Researcher: The target is a PncC family amidohydrolase from Albibacterium: MAKKNAEKSLYDKNDLQSIASFLIKSKATLSVAESVTSGCLQTAFSLAEGATMFFQGGITVYQGGQKTRILDVEPIYGEHNEFVNSQVACQMALGANKLFLSKYAIAITGFTQQIPDHEFKNPYAYYAIAKDREIVLEGYIEAVKDDSFSIQECYTQQILKLFKNLLNGD

The starting design is an 84-residue minibinder: SRRAELYRQKRRVLSRIIEIELRLQGPPVVDMDAVRDMYVLPPRVFYDRLFAMVRAKHGDDPLVEELGRLFEEVLRLKAEIAAA

Here is the predicted structure of the unmutated complex.
């Protein structure tokens, strides 16, 4: 299967290869902490050429209590918007940085569906990237999709591009 | 909608809770060593224990009294959201 049979892959292979090459050359390591993407980031990085040289692993913390217990997310900040906010994403990234002893950690927390009672138009997520226990990038992304897997795919593609751009010296 | 309004009320209450906790003890806004395993407990148990810890540490501060009322409001809102 030289080319994906759909015009879009779960992730952009060029973005993934650029990330892997950078991390391997710089001898840096990576971990991920995800909720809404439920393993999609972990899968993407595991498929990189040379993944065993940089990818330490990842964790899916699907419930708020697990974010608190495993990644030290403060539950009061978590309660504020059902664990979907910038503070939680940052704390998840810092927690993964510590848990996996990686140089970089990426975290994402968000929704796979528009929650009607939150009055948002599109599914959204907060992400953060930690380096050496400091937040170096954080933000907000949306997925203009209407099924859970397409939303997860959209988040994954955006996170890979954001991380690639960060590493390339933006 | 009614659910959206309940979630907005919960966010407002929690914003005040965060403000008070930052004033009382700064970041982190809770003692993570103490709460790490409590959050998987039922919400009533979690908030009752958290309040007891805050009162033990900060005594009769008027902000602690307000915090107690705000914890009860979060519990009420969570129950209403679940019922809606």
């Amino acid at each position: 299967m030289a080319k994906k049979n759909a015009e879009k892959s779960l992730y952009d292979k060029n973005d993934l290869q650029s990330i892997a090459s950078f991390l391997i050359k710089s001898k840096a390591t990576l971990s991920v902490a995800e909720s809404v993407t439920s393993g999609c980031l972990q899968t993407a990085f595991s498929l990189a050429e040379g993944a065993t040289m940089f990818f330490q692993g990842g964790i899916t913390v699907y419930q708020g209590g697990q974010k608190t217990r495993i990644l030290d997310v403060e539950p009061i900040y978590g309660e504020h918007n059902e664990f979907v906010n910038s503070q939680v994403a940052c704390q998840m990234a810092l927690g993964a940085n510590k848990l996996f002893l990686s140089k970089y950690a990426i975290a994402i927390t968000g929704f796979t569906q528009q929650i009607p009672d939150h009055e948002f138009k599109n599914p959204y997520a907060y992400y953060a990237i930690a380096k050496d226990r400091e937040i170096v990038l954080e933000g907000y992304i949306e997925a203009v999709k209407d099924d859970s897997f397409s939303i997860q795919e959209c988040y994954t593609q955006q996170i890979l591009k954001l991380f690639k751009n960060l590493l390339n010296g933006d | 909608s009614r659910r959206a309004e309940l979630y907005r009320q919960k966010r407002r209450v929690l914003s005040r809770i965060i403000e008070i906790e930052l004033r009382l003890q700064g970041p982190p806004v809770v003692d993570m060593d103490a709460v790490r395993d409590m959050y998987v407990l039922p919400p009533r148990v979690f908030y009752d224990r958290l309040f007891a810890m805050v009162r033990a540490k900060h005594g009769d501060d008027p902000l602690v009294e307000e915090l107690g009322r705000l914890f009860e409001e979060v519990l009420r809102l969570k129950a209403e959201i679940a019922a809606a």

Where do they meet?

Modeller: All structures and outcomes here come from computation, with nothing measured experimentally. The binder covers a largely helical stretch of the target from G64 to F83 and reaches a loop at D117. That surface offers acidic D72, E74, E79 and E82, basic R69, polar H80 and N81, and a more hydrophobic patch at P75, I76 and Y77. Each trial is compared with the parent, the best design up to that point.

Researcher: The first trial is Y39H, in binder helix 2. The tyrosine lies against target G64, G65, P75, E79 and F83 and hydrogen-bonds to E79. How does the substitution affect the predicted favourability of binding?

Modeller: It goes down sharply in the prediction, and no reliable bound arrangement emerges. Histidine is shorter, so it probably cannot both cover that surface and reach target E79.

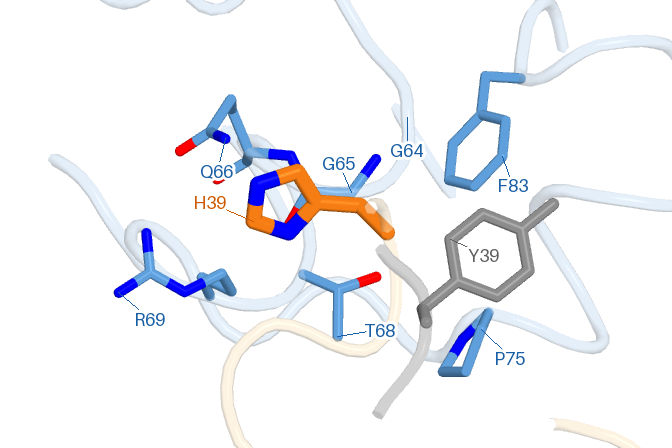
Y39H overlaid on the parent's pose, with the old side chain gray, the new one orange and target residues, including G64, G65, P75 and F83, blue. Each close-up shows one of several predicted models, with close polar atoms joined by dashes; the discussion ignores those that don't recur across predictions.

Researcher: Binder A4, in helix 1, touches target D117, while D37, in helix 2, forms a salt bridge with target R69. Does A4L with D37K give better predicted affinity than the parent has?

Modeller: No, far poorer predicted affinity, with the binder's placement uncertain. Lysine would put a positive charge beside target R69, a plausible cause, though the bulkier leucine could contribute.

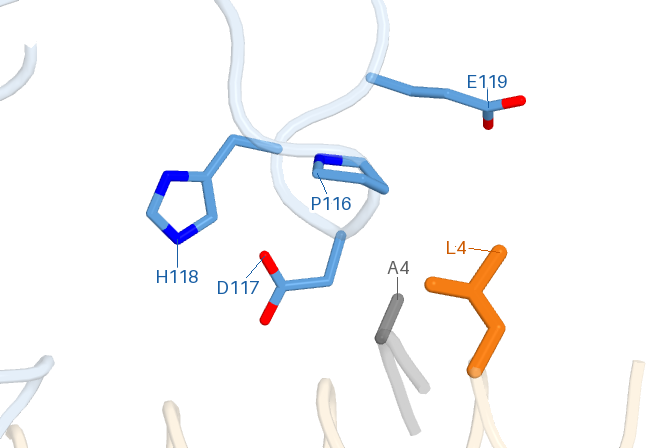
A4L beside target P116, D117, H118 and E119.

Researcher: Binder S15, in helix 1, hydrogen-bonds to target H80, and L50, in helix 3, rests on target I76. Is the variant with S15R and L50F expected to be a stronger binder?

Modeller: No, it is predicted to be weaker. Both new residues keep those contacts, and binder F46 gains contact with target I76. However, binder K10 and V29 lose backbone-mediated hydrogen bonds to target E79 and E74, respectively, and binder Y39 loses its packing against E79. The larger side chains may nudge the binder out of position.

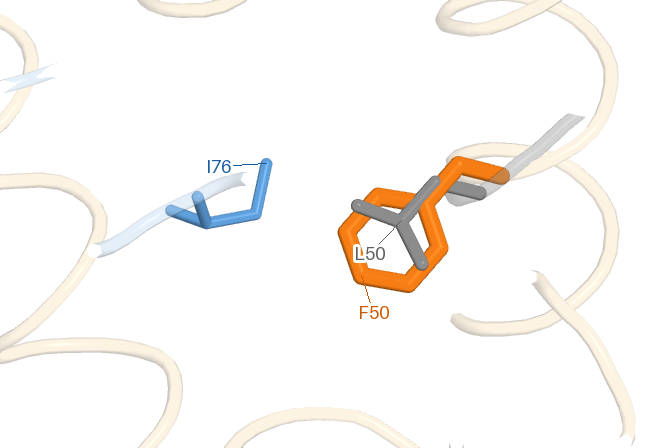
L50F beside target I76.

Researcher: Binder Y7, in helix 1, contacts target E82 and D117. R36, in helix 2, lies along target R69 and forms a salt bridge with D72. Does Y7H with R36W reduce the modelled affinity?

Modeller: Yes, modelled affinity falls greatly, leaving no dependable complex to inspect. Tryptophan cannot replace the charge pairing, and histidine offers less surface than tyrosine; either could matter.

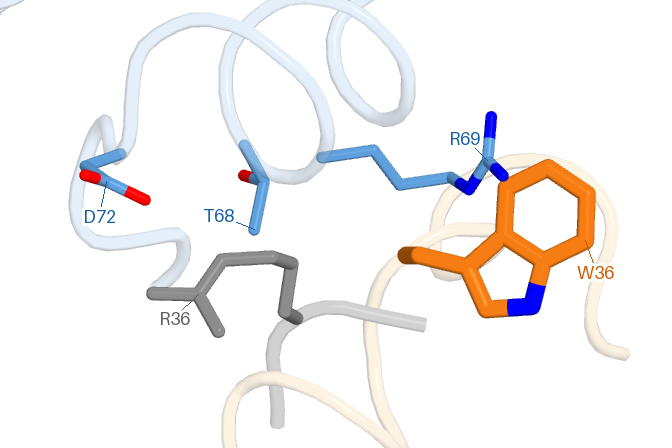
R36W overlaid on the parent's pose, with target T68, R69 and D72.

Researcher: Now R3Y, R8N and K10A, all in binder helix 1. R3 has no consistent partner and R8 grazes target E119. K10 lies against target E79, hydrogen-bonds to its backbone and pairs with E82. Are these substitutions likely to make the binder stickier?

Modeller: No, it is predicted to be much less sticky, and its position is unresolved. Losing the lysine beside an acidic patch is the likeliest explanation, although this trial does not isolate it.

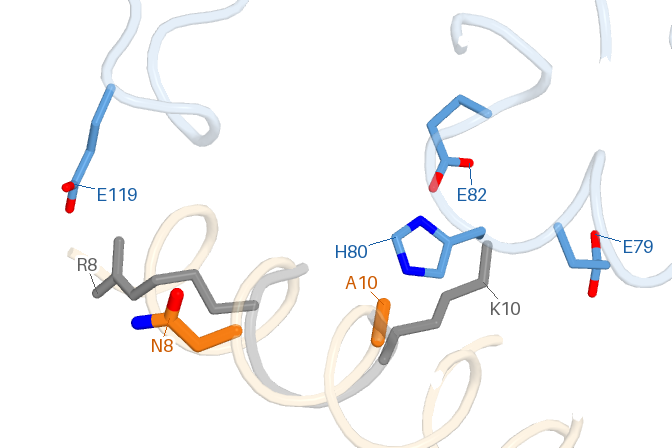
K10A and R8N overlaid on the parent's pose, with target E79, H80, E82 and E119.

Researcher: If S15K alone replaced the serine that hydrogen-bonds to target H80, would predicted binding suffer?

Modeller: Yes, binding is predicted to suffer. Lysine only brushes H80, and binder K10 and V29 again lose their hydrogen bonds to target E79 and E74. Together with the arginine variant, this suggests that a long, positive side chain suits position 15 poorly.

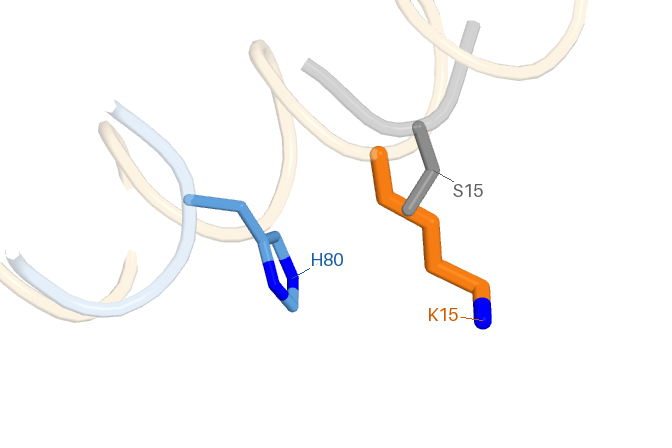
S15K beside target H80.

Researcher: Binder Y47, in helix 3, hydrogen-bonds to target E79. What does Y47L do to the computed favourability of binding?

Modeller: Computed favourability goes down. Leucine makes only glancing contact with target I76 and has no hydroxyl for E79. That glutamate also loses its backbone hydrogen bond from binder K10 and its packing with binder Y39, so Y47 may help organise the surrounding interface.

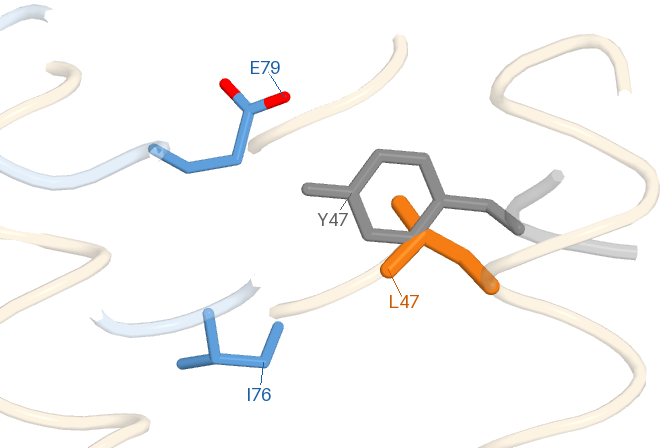
Y47L with target I76 and E79.

Researcher: Binder R11, in helix 1, lies against target H80 and N81 and hydrogen-bonds to N81, while binder R36 pairs with target D72. Does R11E with R36Q improve on the parent's predicted affinity?

Modeller: No, predicted affinity is much poorer, with no trustworthy docking. Both substitutions remove positive charge facing a mostly acidic site, and the glutamate may add repulsion.

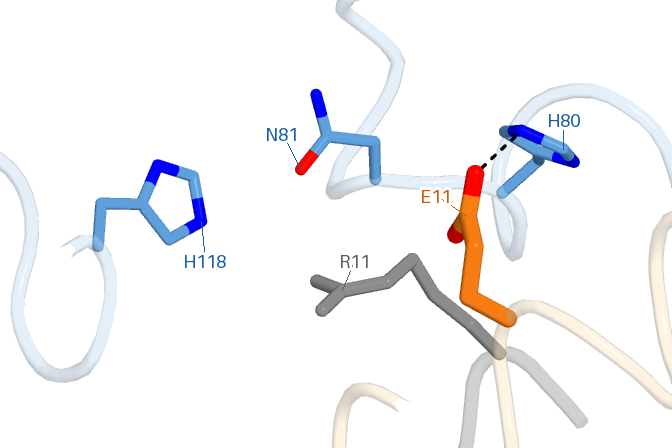
R11E with target H80, N81 and H118.

Researcher: Binder L14, in helix 1, sits against target E79 and H80. Is the L14R variant modelled as a stronger binder?

Modeller: No, it is modelled as far weaker, without a clear binding mode. Arginine might seem a good partner for E79, but this position probably needs compact, nonpolar packing. Binder K10 and K78 already supply positive charge there.

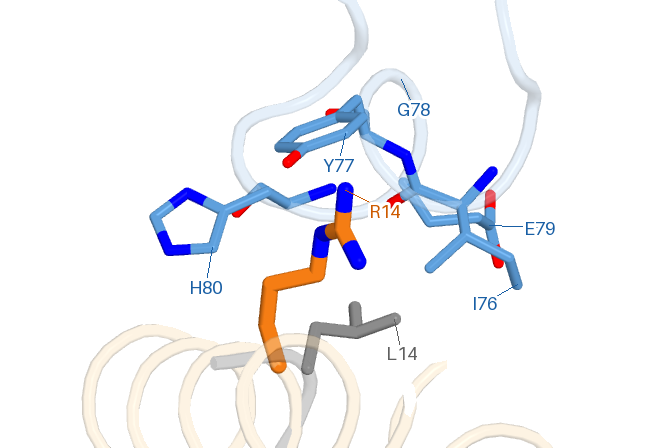
L14R overlaid on the parent's pose, with target I76, Y77, E79 and H80.

Researcher: Back to binder R36, which touches target R69 and pairs with D72. Does R36V on its own reduce predicted affinity?

Modeller: Yes, predicted affinity drops steeply, and the new contacts cannot be assigned. Replacing this arginine is therefore enough by itself. Valine, glutamine and tryptophan all lack its charge, which points to the salt bridge with target D72.

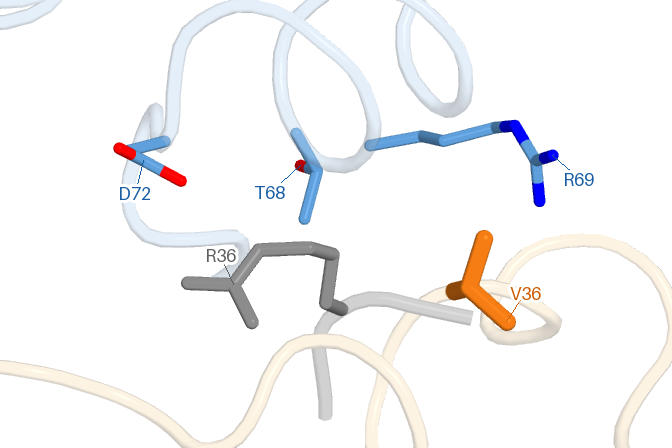
R36V with target T68, R69 and D72.

Researcher: In binder helix 1, S15 hydrogen-bonds to target H80 and L22 just reaches target Y77. Is S15L with L22Q likely to make the binder stickier?

Modeller: No, it is expected to be far less sticky, and no convincing complex appears. Leucine at 15 cannot make the side-chain hydrogen bond, while glutamine at 22 may disturb hydrophobic packing. Their effects cannot be separated here.

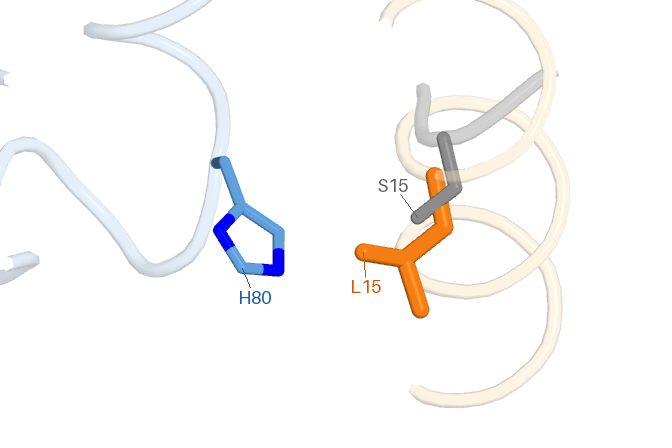
S15L beside target H80.

Researcher: Binder Y7 touches target E82 and D117. M32, in helix 2, spans target D72 through P75, and binder K78, in helix 4, lies against target E79 in a salt bridge. With Y7N, M32K and K78Y, would modelled binding suffer?

Modeller: Yes, modelled binding would suffer badly, with the bound geometry left in doubt. The substitutions remove an aromatic ring, a nonpolar contact and a charge pair, and any of these losses could be responsible.

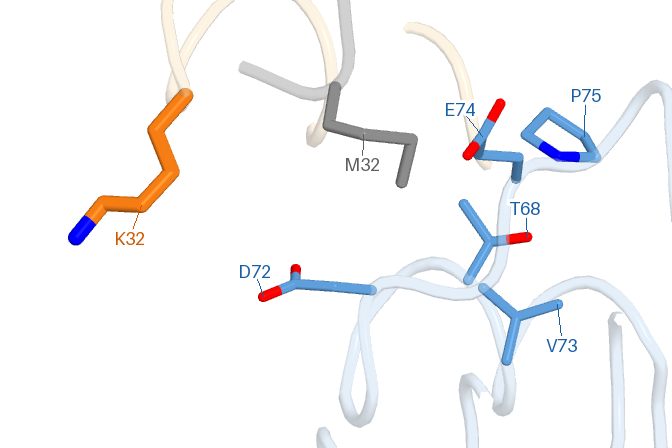
M32K overlaid on the parent's pose, with target D72, V73, E74 and P75.

Researcher: Binder V30, in the loop after helix 1, leans on target E74. How does V30T affect the predicted thermodynamics of binding?

Modeller: Binding is predicted to become more favourable, so this variant becomes the parent. T30 itself has no persistent target contact. Binder P28 now meets target Y77, and binder Y47 meets target I76. Meanwhile, binder V29 loses its backbone hydrogen bond to target E74 and its contact with Y77, and binder M32 leaves target P75. The loop may settle differently with a polar residue, but the contacts do not clearly explain the gain.

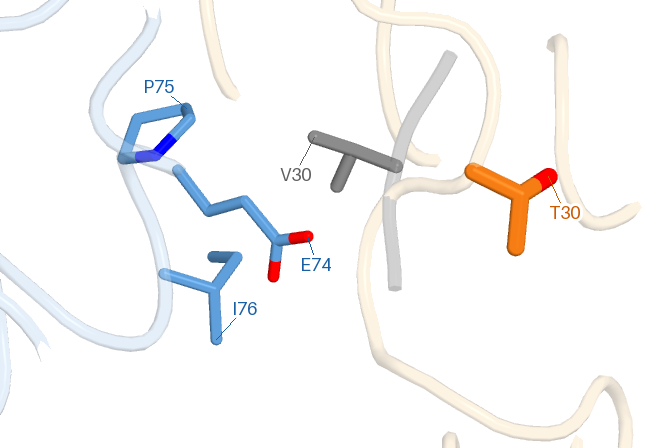
V30T with target E74, P75 and I76.

Researcher: In this parent, I18 in helix 1 touches target Y77 and H80, loop residue V29 skims target E74, and Y39 keeps its broad contact and hydrogen bond to target E79. Do I18H, V29Q and Y39F give better computed affinity?

Modeller: No, computed affinity is far poorer, and the binder cannot be placed reliably. Phenylalanine keeps the ring but lacks the hydroxyl, which fits a need for tyrosine at 39. The more polar residues at 18 and 29 could equally be involved.

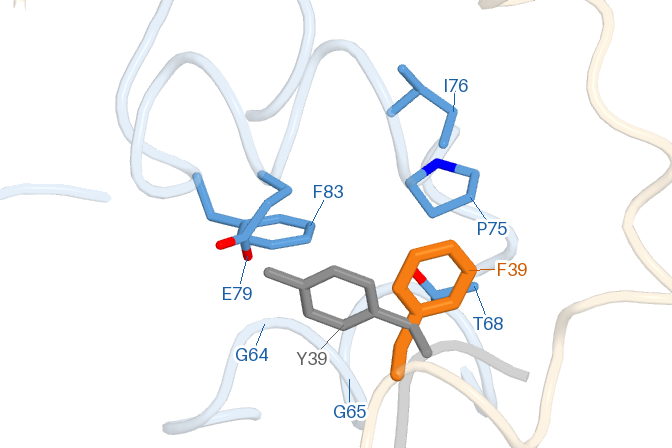
Y39F with target G64, G65, P75, E79 and F83.

Researcher: Binder Y7 still contacts target E82 and D117, and binder D37 pairs with target R69. Is the variant with Y7W and D37S predicted to bind more strongly?

Modeller: No, the prediction is much weaker binding, with no settled arrangement. Serine gives up the salt bridge, and tryptophan may crowd its neighbours. Neither position has been changed alone, so the cause remains open.

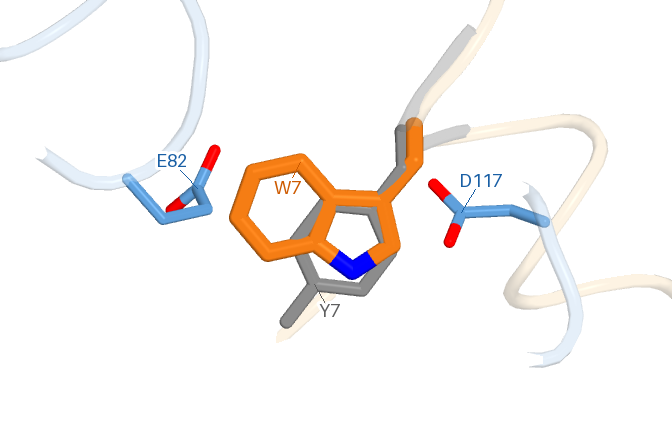
Y7W overlaid on the parent's pose, with target E82 and D117.

Researcher: Binder E21, in helix 1, lightly touches target I76, and binder L75, in helix 4, has no regular target contact. Does E21M with L75V reduce the expected affinity?

Modeller: No, it raises the expected affinity, and both substitutions join V30T in the parent. M21 nestles against target I76, while binder V75 stays off the interface. Binder Y7 gains contact with target P116, binder V29 with target E74, and binder R11 makes a backbone-mediated hydrogen bond with target H80. Binder K10 loses its packing against target E79. Methionine plausibly suits the hydrophobic isoleucine better than glutamate does, though L75V could act indirectly.

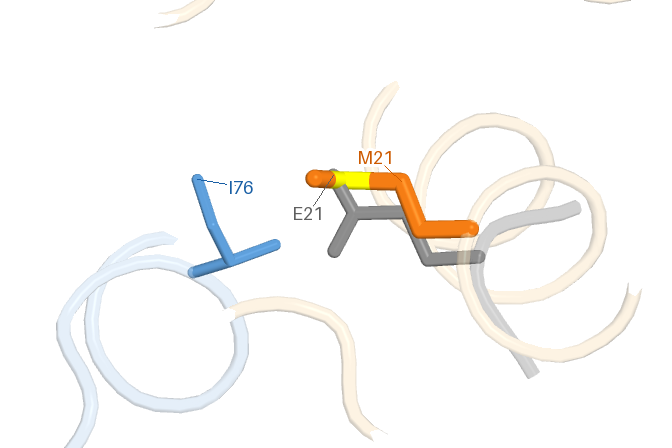
E21M beside target I76.

Researcher: Binder S15 hydrogen-bonds to target H80, while Q25 in helix 1 and P27 in the following loop lack lasting target contacts. Are S15D, Q25N and P27K likely to make the binder stickier?

Modeller: Yes, it is predicted to be stickier, and all three are kept. D15 retains the hydrogen bond to target H80, while N25 and K27 still have no regular partners. Binder R11 trades its backbone-mediated bond with target H80 for a hydrogen bond to N81, and binder V29 loses contact with target P75. A short, negative acceptor may suit the histidine better than arginine, lysine or leucine does, but the other substitutions may share the credit.

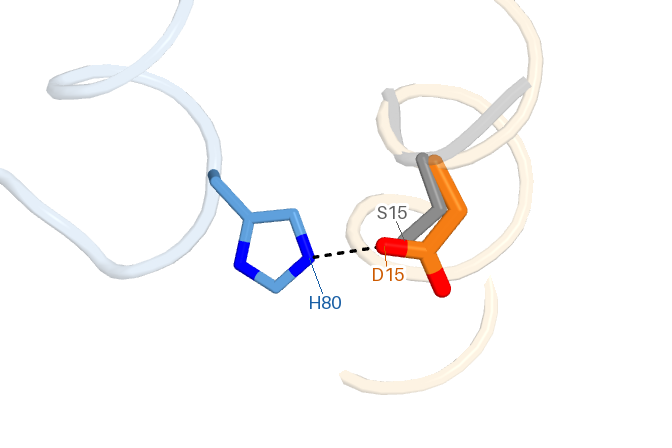
S15D beside target H80.

Researcher: Which design is best overall?

Modeller: The one carrying S15D, E21M, Q25N, P27K, V30T and L75V. It is predicted to bind far better than the starting design, with a confidently modelled interface. In this complex, binder T30 does touch and hydrogen-bond to target E74, and binder R11 forms a salt bridge with target D117.

Its sequence is: SRRAELYRQKRRVLDRIIEIMLRLNGKPVTDMDAVRDMYVLPPRVFYDRLFAMVRAKHGDDPLVEELGRLFEEVVRLKAEIAAA

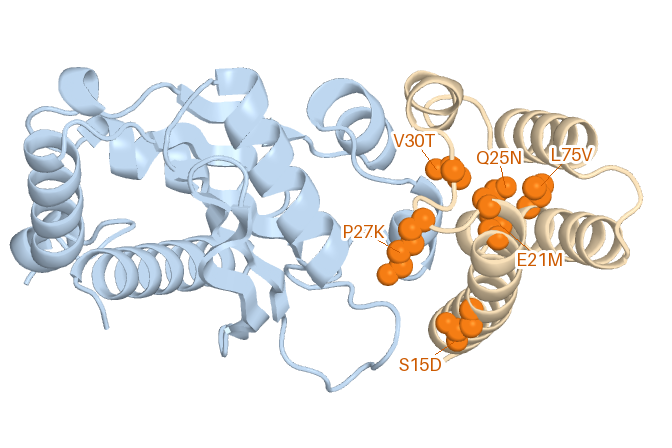
The whole final complex, with the target pale blue, the binder pale orange and the side chains that differ from the start as orange spheres.

Researcher: What does this target want from a binder?

Modeller: The predictions favour surrounding target E79 with the binder's tyrosines at 39 and 47, leucine at 14 and lysines at 10 and 78. They also favour complementary charges: binder R36 facing target D72, binder D37 facing target R69, and binder R11 near target N81 and D117. Single substitutions support L14, R36, Y39 and Y47 directly, while the others rest on combined trials.

Around target P75, I76 and Y77, the favoured design places hydrophobic binder residues, including I18, M21, M32, F46 and L50. It keeps tyrosine at 7, threonine at 30 beside target E74, and a short hydrogen-bonding residue, such as aspartate, at 15 beside target H80.

The predictions argue against long positive side chains at binder positions 14 and 15, shortening the tyrosines that reach target E79, and removing or reversing the paired charges. Although the site is acidic, they favour positive charge only where it fits.